Nanobody design against a DUF4279 domain-containing protein from Hymenobacter

The nanobody covers a patch of strands and adjoining loops on a DUF4279 domain-containing protein from Hymenobacter, where acidic side chains lie among aromatic, polar and small nonpolar ones. All structures and binding outcomes described here come from computation, not measurement.

Target sequence, possibly one domain of the protein: MKNEIDVRLCFWEFEDLPPEAITEMLGVEPTKVMRQGEPRGPKGLRVWPYNGWVWEASADKSVPFEDQCTTVLDLLVAHRDAVLSFCHRCTPELSCALRVYVDNGESTPSVHLNTRYHALASEFNLSFDLDLYCMPNGEAQA

Starting nanobody: QVQLQESGGGLVQAGGSLRLSCAASGNTSILRIFGWYRQAPGKEREFVAAIGRLGSATYADSVKGRFTISRDNAKNTVYLQMNSLKPEDTAVYYCASYIFRYWGQGTQVTVSS

Computed backbone of the complex, before any changes:
């Protein structure tokens, strides 16, 4: 199994605009939208208690973290005034899901948050979230 | 850090009412949506209700029409008004936030038949 790096731009917990407004402001289609009050989970037995708008930086999960992070930061800069108009009325987040498959022959991935990231994260009220998954490699090494 | 403190639990007869409070303190500027979960003995914790800063509210189907969530932003406090209580509502009620996940210590609600 190949290691996977999934970097996402997320806006959570907005109440006063539809997710489509974020799509229009950023000019990109979200990978996933969560709508407050809509069913979630198996058999629809739970509900989303908040809105969410999620955009994955790359369909290719082998792309290094820094390149995916740059893609997100460039999008935010390209739409700076729009992001500034709503980033304090929601919970902006750069999320990274890192799936590392034990003994798969690959170098461990690097996650590096450089000075450009820190400056722009401060400007856009952007938090960082890392989910690390240490996975068994799909094929046994017998 | 954020602290969530529940109050208002107790013993009440079926058909009665209780009002729970959850006071948030600390770095509360990062909290937007928060509200209530509950856990009965031997059961999984389940969502009850949540409310955002602008008053958008979400309820579990099992409590719709009987429970009302409200919020006082100046006090950083969320309230759960529980009416028409049933023995099935007996649980420990927890205050929780979402994106920055914090939990209170819980407050016991017991509804006698």
């Amino acid at each position: 199994m190949k290691n996977e790096i999934d970097v996402r731009l997320c806006f959570w917990e907005f109440e006063d605009l539809p997710p489509e407004a974020i799509t229009e402001m950023l000019g990109v289609e979200p990978t996933k939208v969560m709508r407050q009050g809509e069913p979630r989970g198996p058999k629809g037995l739970r509900v989303w208690p908040y809105n969410g708008w999620v955009w994955e930086a790359s369909a290719d999960k082998s792309v290094p973290f820094e390149d995916q992070c740059t893609t997100v930061l460039d999008l935010l800069v390209a739409h700076r005034d729009a992001v500034l108009s709503f980033c304090h009325r929601c919970t902006p987040e750069l999320s990274c899901a890192l799936r590392v498959y034990v003994d798969n022959g690959e170098s461990t991935p690097s996650v590096h948050l450089n000075t450009r990231y820190h400056a722009l994260a401060s400007e856009f009220n952007l938090s960082f979230d890392l989910d690390l998954y240490c996975m068994p490699n799909g094929e046994a090494q017998a | 850090q954020v602290q969530l403190q529940e109050s208002g639990g107790g013993l009440v007869q079926a058909g009665g009412s209780l009002r729970l409070s959850c006071a948030a303190s600390g770095n509360t500027s990062i909290l937007r949506i928060f509200g209530w979960y509950r856990q009965a003995p031997g059961k999984e914790r389940e969502f009850v209700a949540a409310i955002g800063r602008l008053g958008s509210a979400t309820y579990a189907d099992s409590v719709k029409g009987r429970f009302t969530i409200s919020r006082d932003n100046a006090k950083n406090t969320v309230y759960l008004q529980m009416n028409s209580l049933k023995p099935e509502d007996t649980a420990v009620y927890y205050c929780a936030s979402y994106i920055f996940r914090y939990w209170g210590q819980g407050t016991q609600v017991t509804v006698s038949s």

Numbering runs sequentially along each chain and follows no antibody scheme. Target residues are labelled as such, and all others belong to the nanobody. At the start, CDR1 lies against target E13 and H88 to C90, CDR2 against target E15, D16 and Q36, and CDR3 against target W12, Y50 and T91. Framework F47 rests on target V47 and P49. Each round alters the running best, initially the starting nanobody, and is compared with it.

1. G52N puts an amide side chain on a CDR2 glycine that only grazes target E15. Predicted affinity is far lower. The variant cannot be placed reliably on the target, so there are no contacts to read. The site may lack room for a side chain, or the loop may need glycine's backbone freedom.

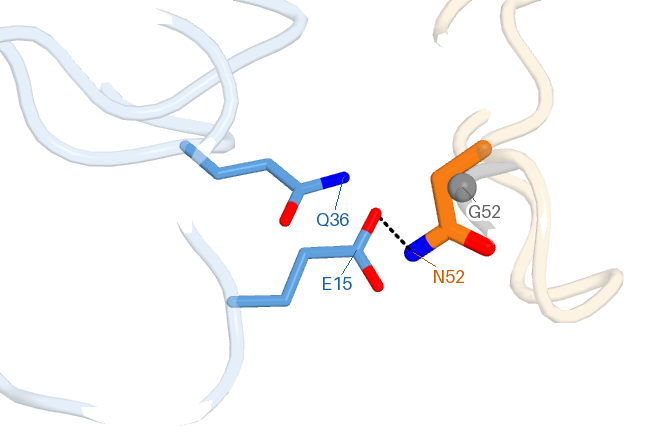
G52N near target E15 and Q36, with the old residue in gray, the new one in orange and target residues in blue. Dashes in these pictures mark polar contacts in a single prediction; the discussion ignores those that don't recur across predictions.

2. G55L/Y98N changes a CDR2 glycine that brushes target E15 and a CDR3 tyrosine resting on target P49 and Y50. Predicted binding is about the same, and neither swap is kept. L55 and N98 make only faint contact and S56 loses its hydrogen bonds, while F100 settles onto target P49 and Y50, perhaps standing in for the missing ring.

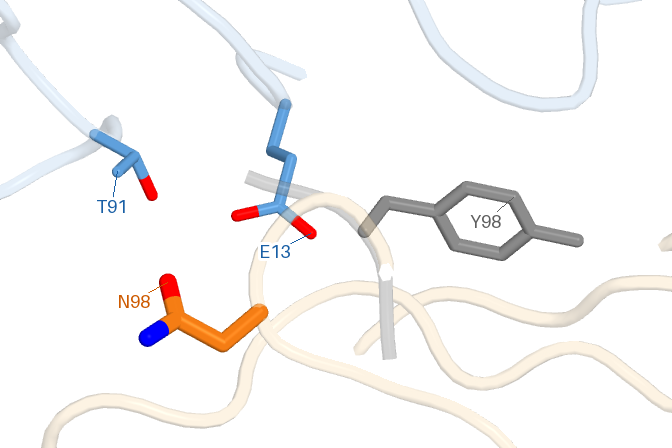
Y98N near target E13 and T91, with the old nanobody laid onto the new pose.

3. I33D replaces a CDR1 isoleucine that lies against target E13 and hydrogen-bonds to it through the backbone. The swap is predicted to impair binding severely, and no dependable complex emerges. A likely reason is that aspartate removes nonpolar surface and brings a negative charge close to target E13 and E15.

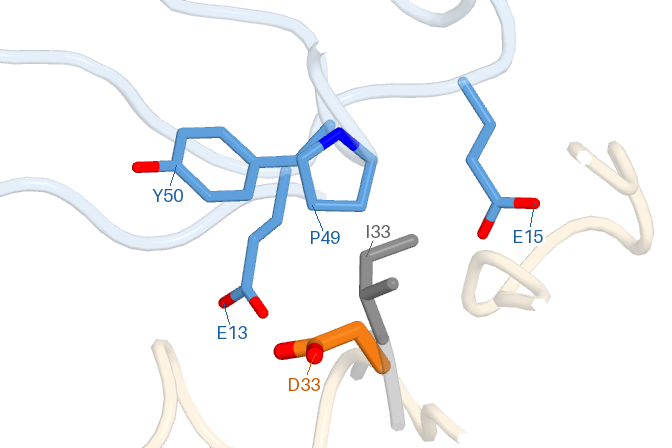
I33D laid onto the earlier design's pose, beside target E13, E15, P49 and Y50.

4. G52K places a long, positive side chain where glycine skims target E15. This variant is predicted to bind much worse and finds no trustworthy position on the target. Lysine could in principle pair with the glutamate, so the result suggests that fit matters more than charge here.

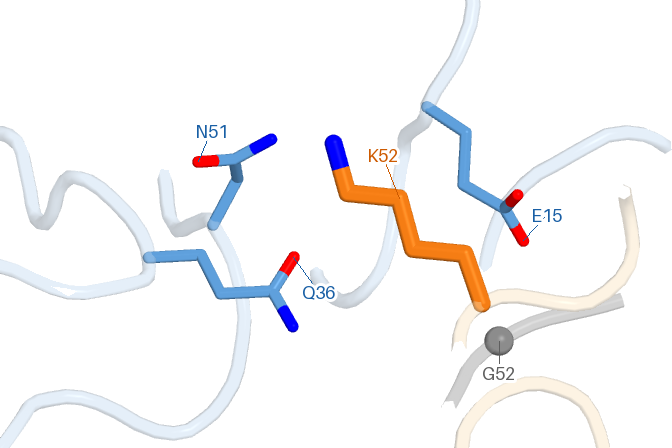
G52K with target E15, Q36 and N51.

5. I99R changes the CDR3 isoleucine seated among target W12, E13, Y50 and T91. Predicted affinity is higher, and the variant becomes the running best. R99 keeps those neighbours and adds a salt bridge to target E93 and a backbone hydrogen bond to target E13. Its long stem probably preserves the packing while its charged tip suits the acidic surroundings. Nearby, Y98 trades target P49 for target T91, F100 gains target P49 and Y50, and I33 and S56 lose backbone hydrogen bonds.

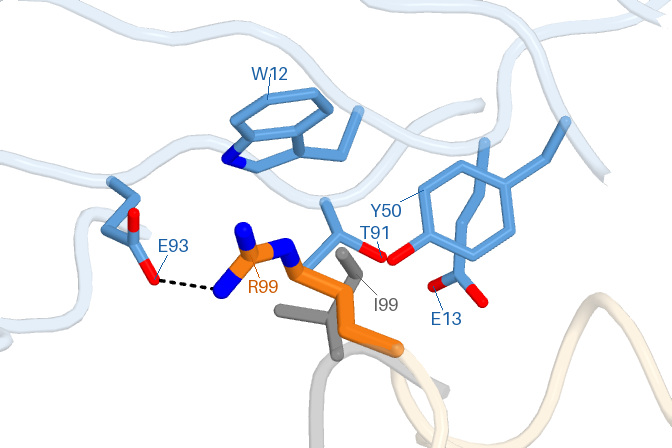
I99R among target W12, E13, Y50, T91 and E93.

6. L54M/R101P alters CDR2 and CDR3. L54 lies against target E15 and D16, with a backbone hydrogen bond to the former, and R101 in the running best forms salt bridges with target E93 and D129. The pair is predicted to impair binding greatly. The nanobody shifts, M54 ends up at target E13 and C90, and P101 has no lasting contact. Lost charge pairing, proline's rigidity or the displaced CDR2 could each contribute.

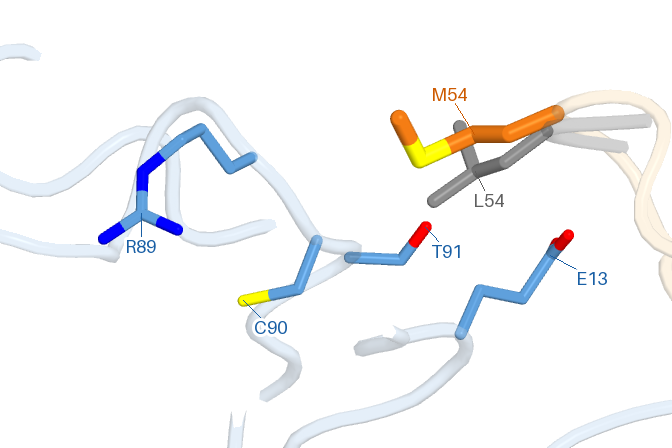
L54M near target E13, R89, C90 and T91, with the old nanobody laid onto the new pose.

7. A50L enlarges a CDR2 alanine that sits against target P49. Predicted affinity is much lower. L50 still meets that proline, but F47 no longer does, I33 leaves target Y50, and L54 loses its backbone hydrogen bond to target E15. The extra bulk seems to push neighbouring contacts apart.

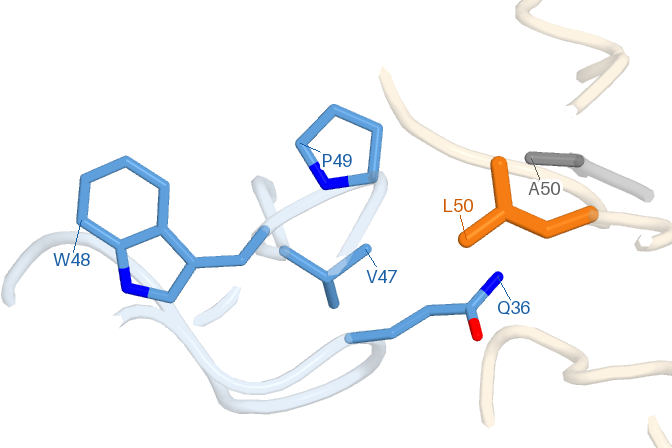
A50L with target Q36, V47, W48 and P49.

8. F100I/R101V puts branched, nonpolar residues in place of the ring on target P49 and Y50 and the arginine paired with target E93 and D129. The design is predicted to bind far worse. Neither new residue holds a contact with the target. As in round 6, losing the R101 salt bridges is a plausible cause, though neither round isolates it.

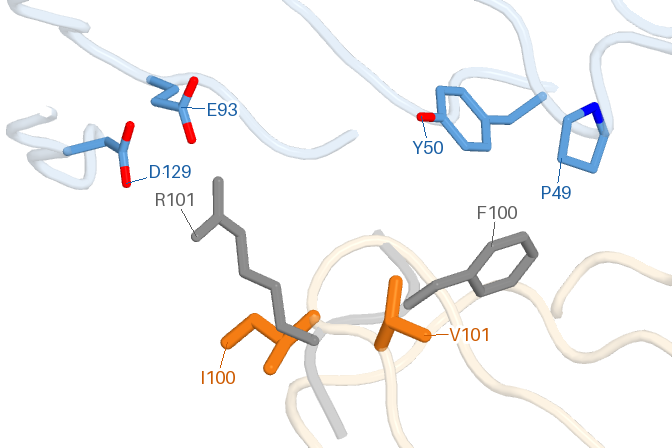
F100I/R101V with target P49, Y50, E93 and D129.

9. R53L/F100H changes a CDR2 arginine whose backbone bonds to target E15, along with the phenylalanine on target P49 and Y50. Predicted affinity is lower. L53 retains the backbone bond, while H100 reaches only target Y50. The cost may come from removing a positive charge near an acidic loop, from the smaller and more polar ring, or from both.

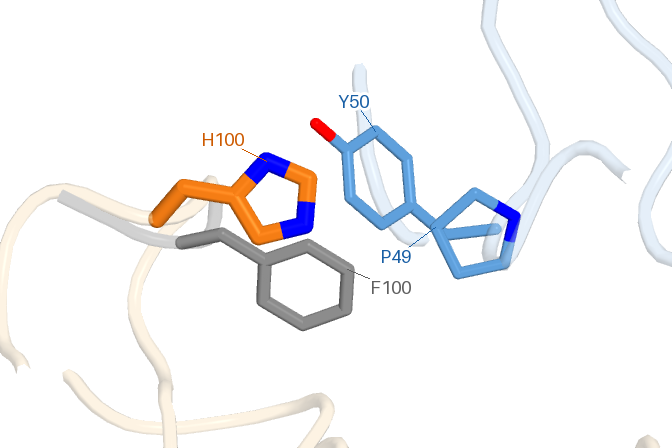
F100H beside target P49 and Y50.

10. I33R/R99A puts arginine where isoleucine now touches target E13, E15 and Y50, and trims the arginine that spans target W12, E13, Y50, T91 and E93. Together the swaps are predicted to impair binding heavily, and the complex cannot be modelled with confidence. Alanine presumably gives up most of the packing at 99, and arginine may be too large for 33 despite the nearby glutamates.

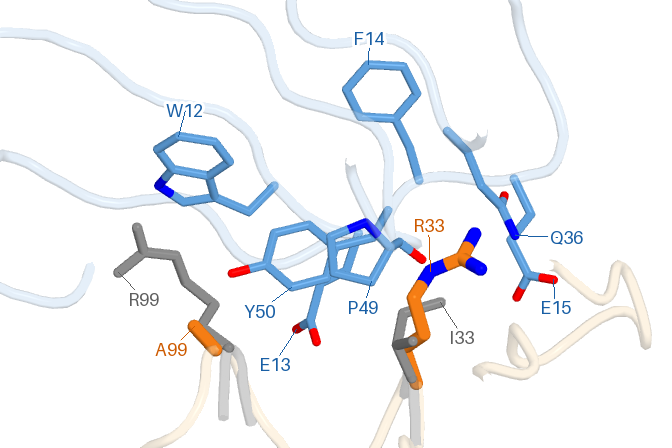
I33R/R99A laid onto the earlier design's pose, near target W12, E13, E15, P49 and Y50.

11. G52Q tries a longer amide at the glycine in marginal contact with target E15. The variant is predicted to bind much worse. Q52 touches target E15 and hydrogen-bonds to target Q36, but I33 loses its packing on target E15 and S56 loses its hydrogen bond to that residue. The new contacts apparently fail to repay the disturbance.

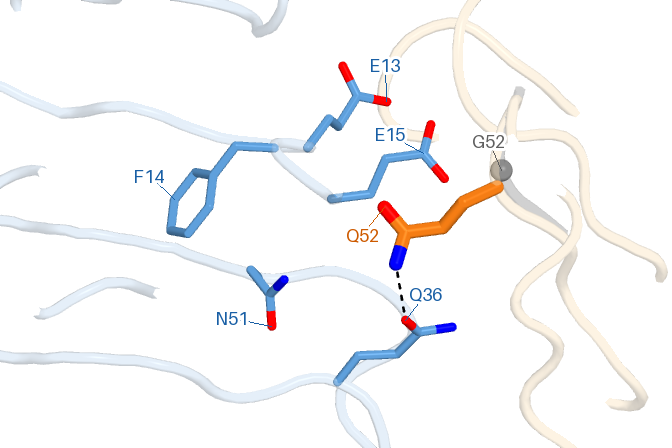
G52Q among target E13, F14, E15, Q36 and N51.

12. G52A adds just a methyl group at the same spot beside target E15. It is predicted to impair binding, though less than the larger replacements. A52 presses against target E15, while I33 again loses that contact, S56 loses its hydrogen bond there, and L54 leaves target D16. Even a methyl appears to crowd the loop.

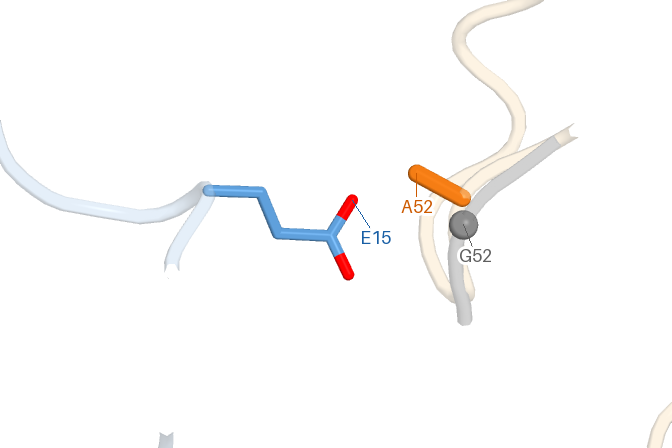
G52A beside target E15.

13. R32Y replaces a CDR1 arginine that lies along target E13, R89 and C90 and hydrogen-bonds to the backbone of target H88 and C90. Predicted affinity is essentially unchanged, so R32 stays. Y32 bonds to the backbone of the same residues and lies against target H88, R89 and C90, which suggests that this site does not need a positive charge.

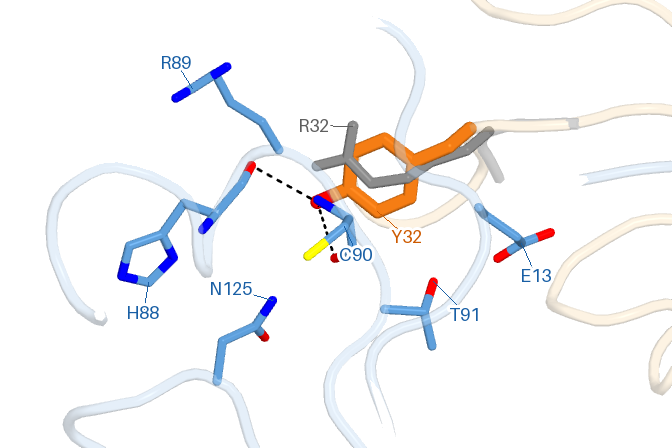
R32Y with target E13, H88, R89, C90, T91 and N125.

14. G52R brings arginine to the glycine at the edge of target E15. Predicted affinity is far lower, and no reliable arrangement of the two proteins is found. As with lysine, a complementary charge does not seem to make up for the loss of glycine.

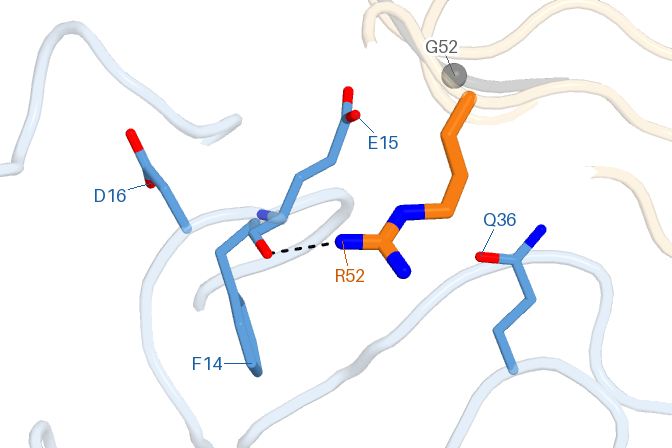
G52R near target F14, E15, D16 and Q36.

15. R99W substitutes a large aromatic for the arginine that contacts target W12, E13, Y50 and T91 and pairs with target E93. The swap is predicted to impair binding sharply. W99 touches all these residues and keeps the backbone hydrogen bond, but the salt bridge is gone, as is the bond from S56 to target Q36. A rigid, neutral ring probably suits this acidic site less than a flexible, charged chain.

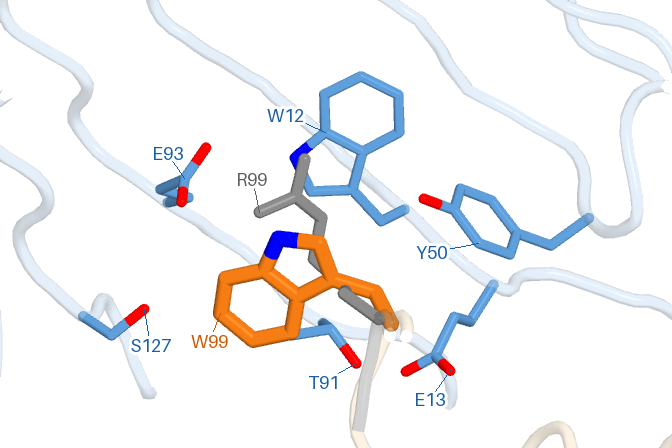
R99W among target W12, E13, Y50, T91, E93 and S127.

16. F100G removes the ring that rests on target P49 and Y50. The design is predicted to bind about equally well, and F100 is retained. G100 has no stable contact, and a backbone hydrogen bond to target E13 passes from R99 to I33. The ring looks dispensable, which points toward R101V in round 8 and R53L in round 9, although isoleucine and histidine need not behave like glycine.

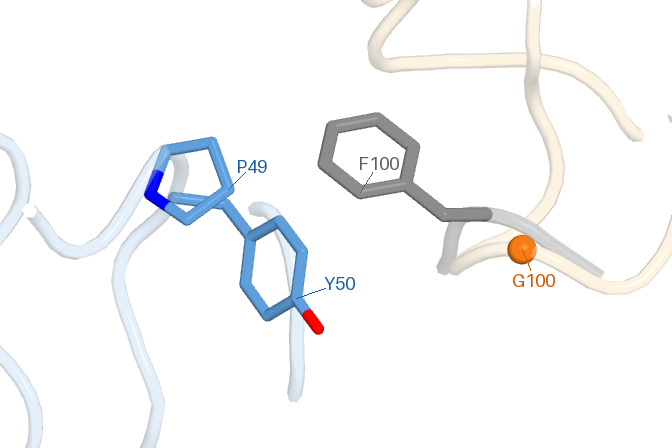
F100G beside target P49 and Y50.

17. I33V/A57T shortens the isoleucine touching target E13, E15 and Y50 and enlarges a CDR2 alanine that just reaches target Q36. The pair is predicted to improve binding, and both swaps enter the running best. V33 keeps target E13 and Y50 but releases target E15, which gains hydrogen bonds from the backbones of G55 and S56. T57 still only grazes target Q36. Valine may leave CDR2 room to settle, or threonine may steady the loop, but their effects cannot be separated.

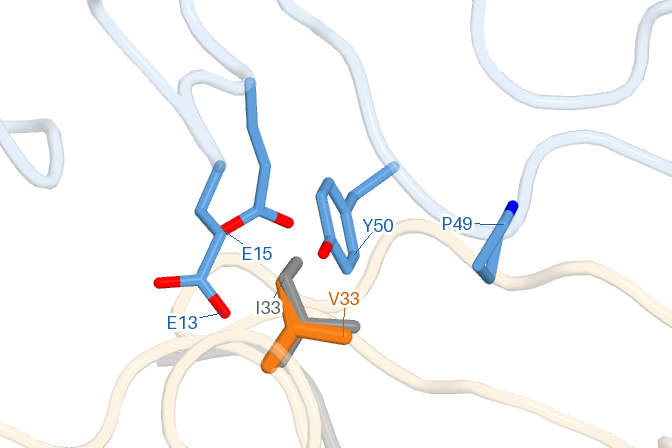
I33V with target E13, E15, P49 and Y50.

18. R32L puts a nonpolar residue in place of the arginine that touches target E13, R89 and C90 and now bonds to the backbone of target H88 and R89. Predicted affinity holds about level, and the swap is not kept. L32 meets target E13 and C90 without those hydrogen bonds, so they appear to add little on balance.

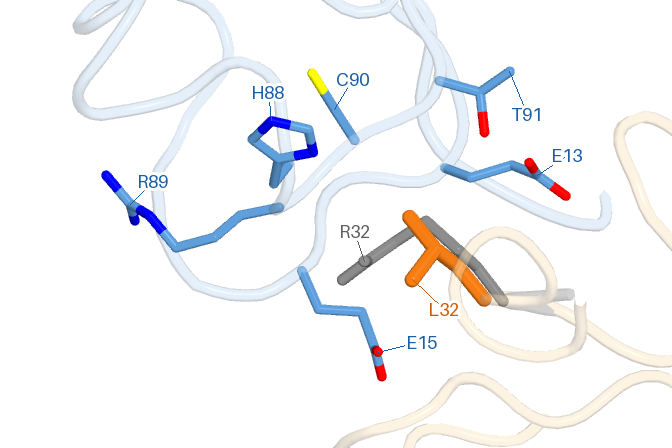
R32L with target E13, E15, H88, R89, C90 and T91.

The best design overall is I33V/A57T/I99R, from round 17. It is predicted to bind better than the start, and its interface is modelled with confidence.

Final nanobody: QVQLQESGGGLVQAGGSLRLSCAASGNTSILRVFGWYRQAPGKEREFVAAIGRLGSTTYADSVKGRFTISRDNAKNTVYLQMNSLKPEDTAVYYCASYRFRYWGQGTQVTVSS

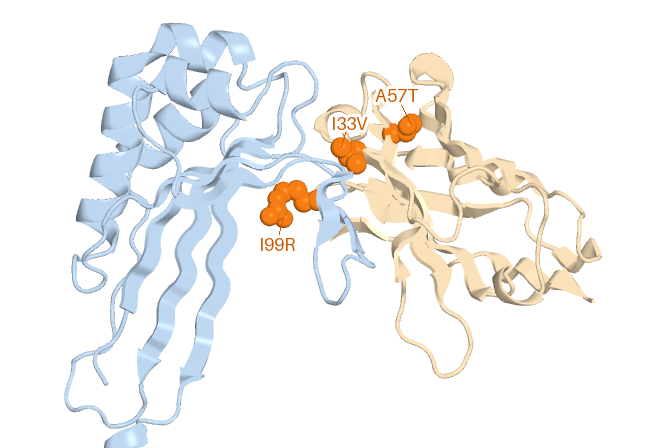
The whole final complex, with the target in pale blue, the nanobody in pale orange and the side chains changed by I33V/A57T/I99R as orange spheres.

The predictions favor long, positive side chains in CDR3. R99 covers target W12, E13, Y50 and T91, and is preferred to isoleucine and strongly to tryptophan. Its salt bridge to target E93 is absent from the final model, so that bond may not be the whole explanation. R101 pairs with target E93 and D129 and looks worth keeping, although it is only ever changed alongside another residue.

Around target E15, the predictions favor a closely fitting CDR2, with backbone hydrogen bonds from residues 53 to 56 and the hydroxyls of S56 and T58 reaching target Q36. They call for glycine at 52, alanine over leucine at 50, and a compact nonpolar residue at 33, best seen as valine together with T57. Positions 32 and 100 allow more freedom, since tyrosine or leucine at the former and glycine at the latter leave predicted binding about level. The changes to avoid are a side chain at 52, added bulk at 50, aspartate at 33, tryptophan at 99 and, less certainly, arginine at 33 or the loss of R53 or R101.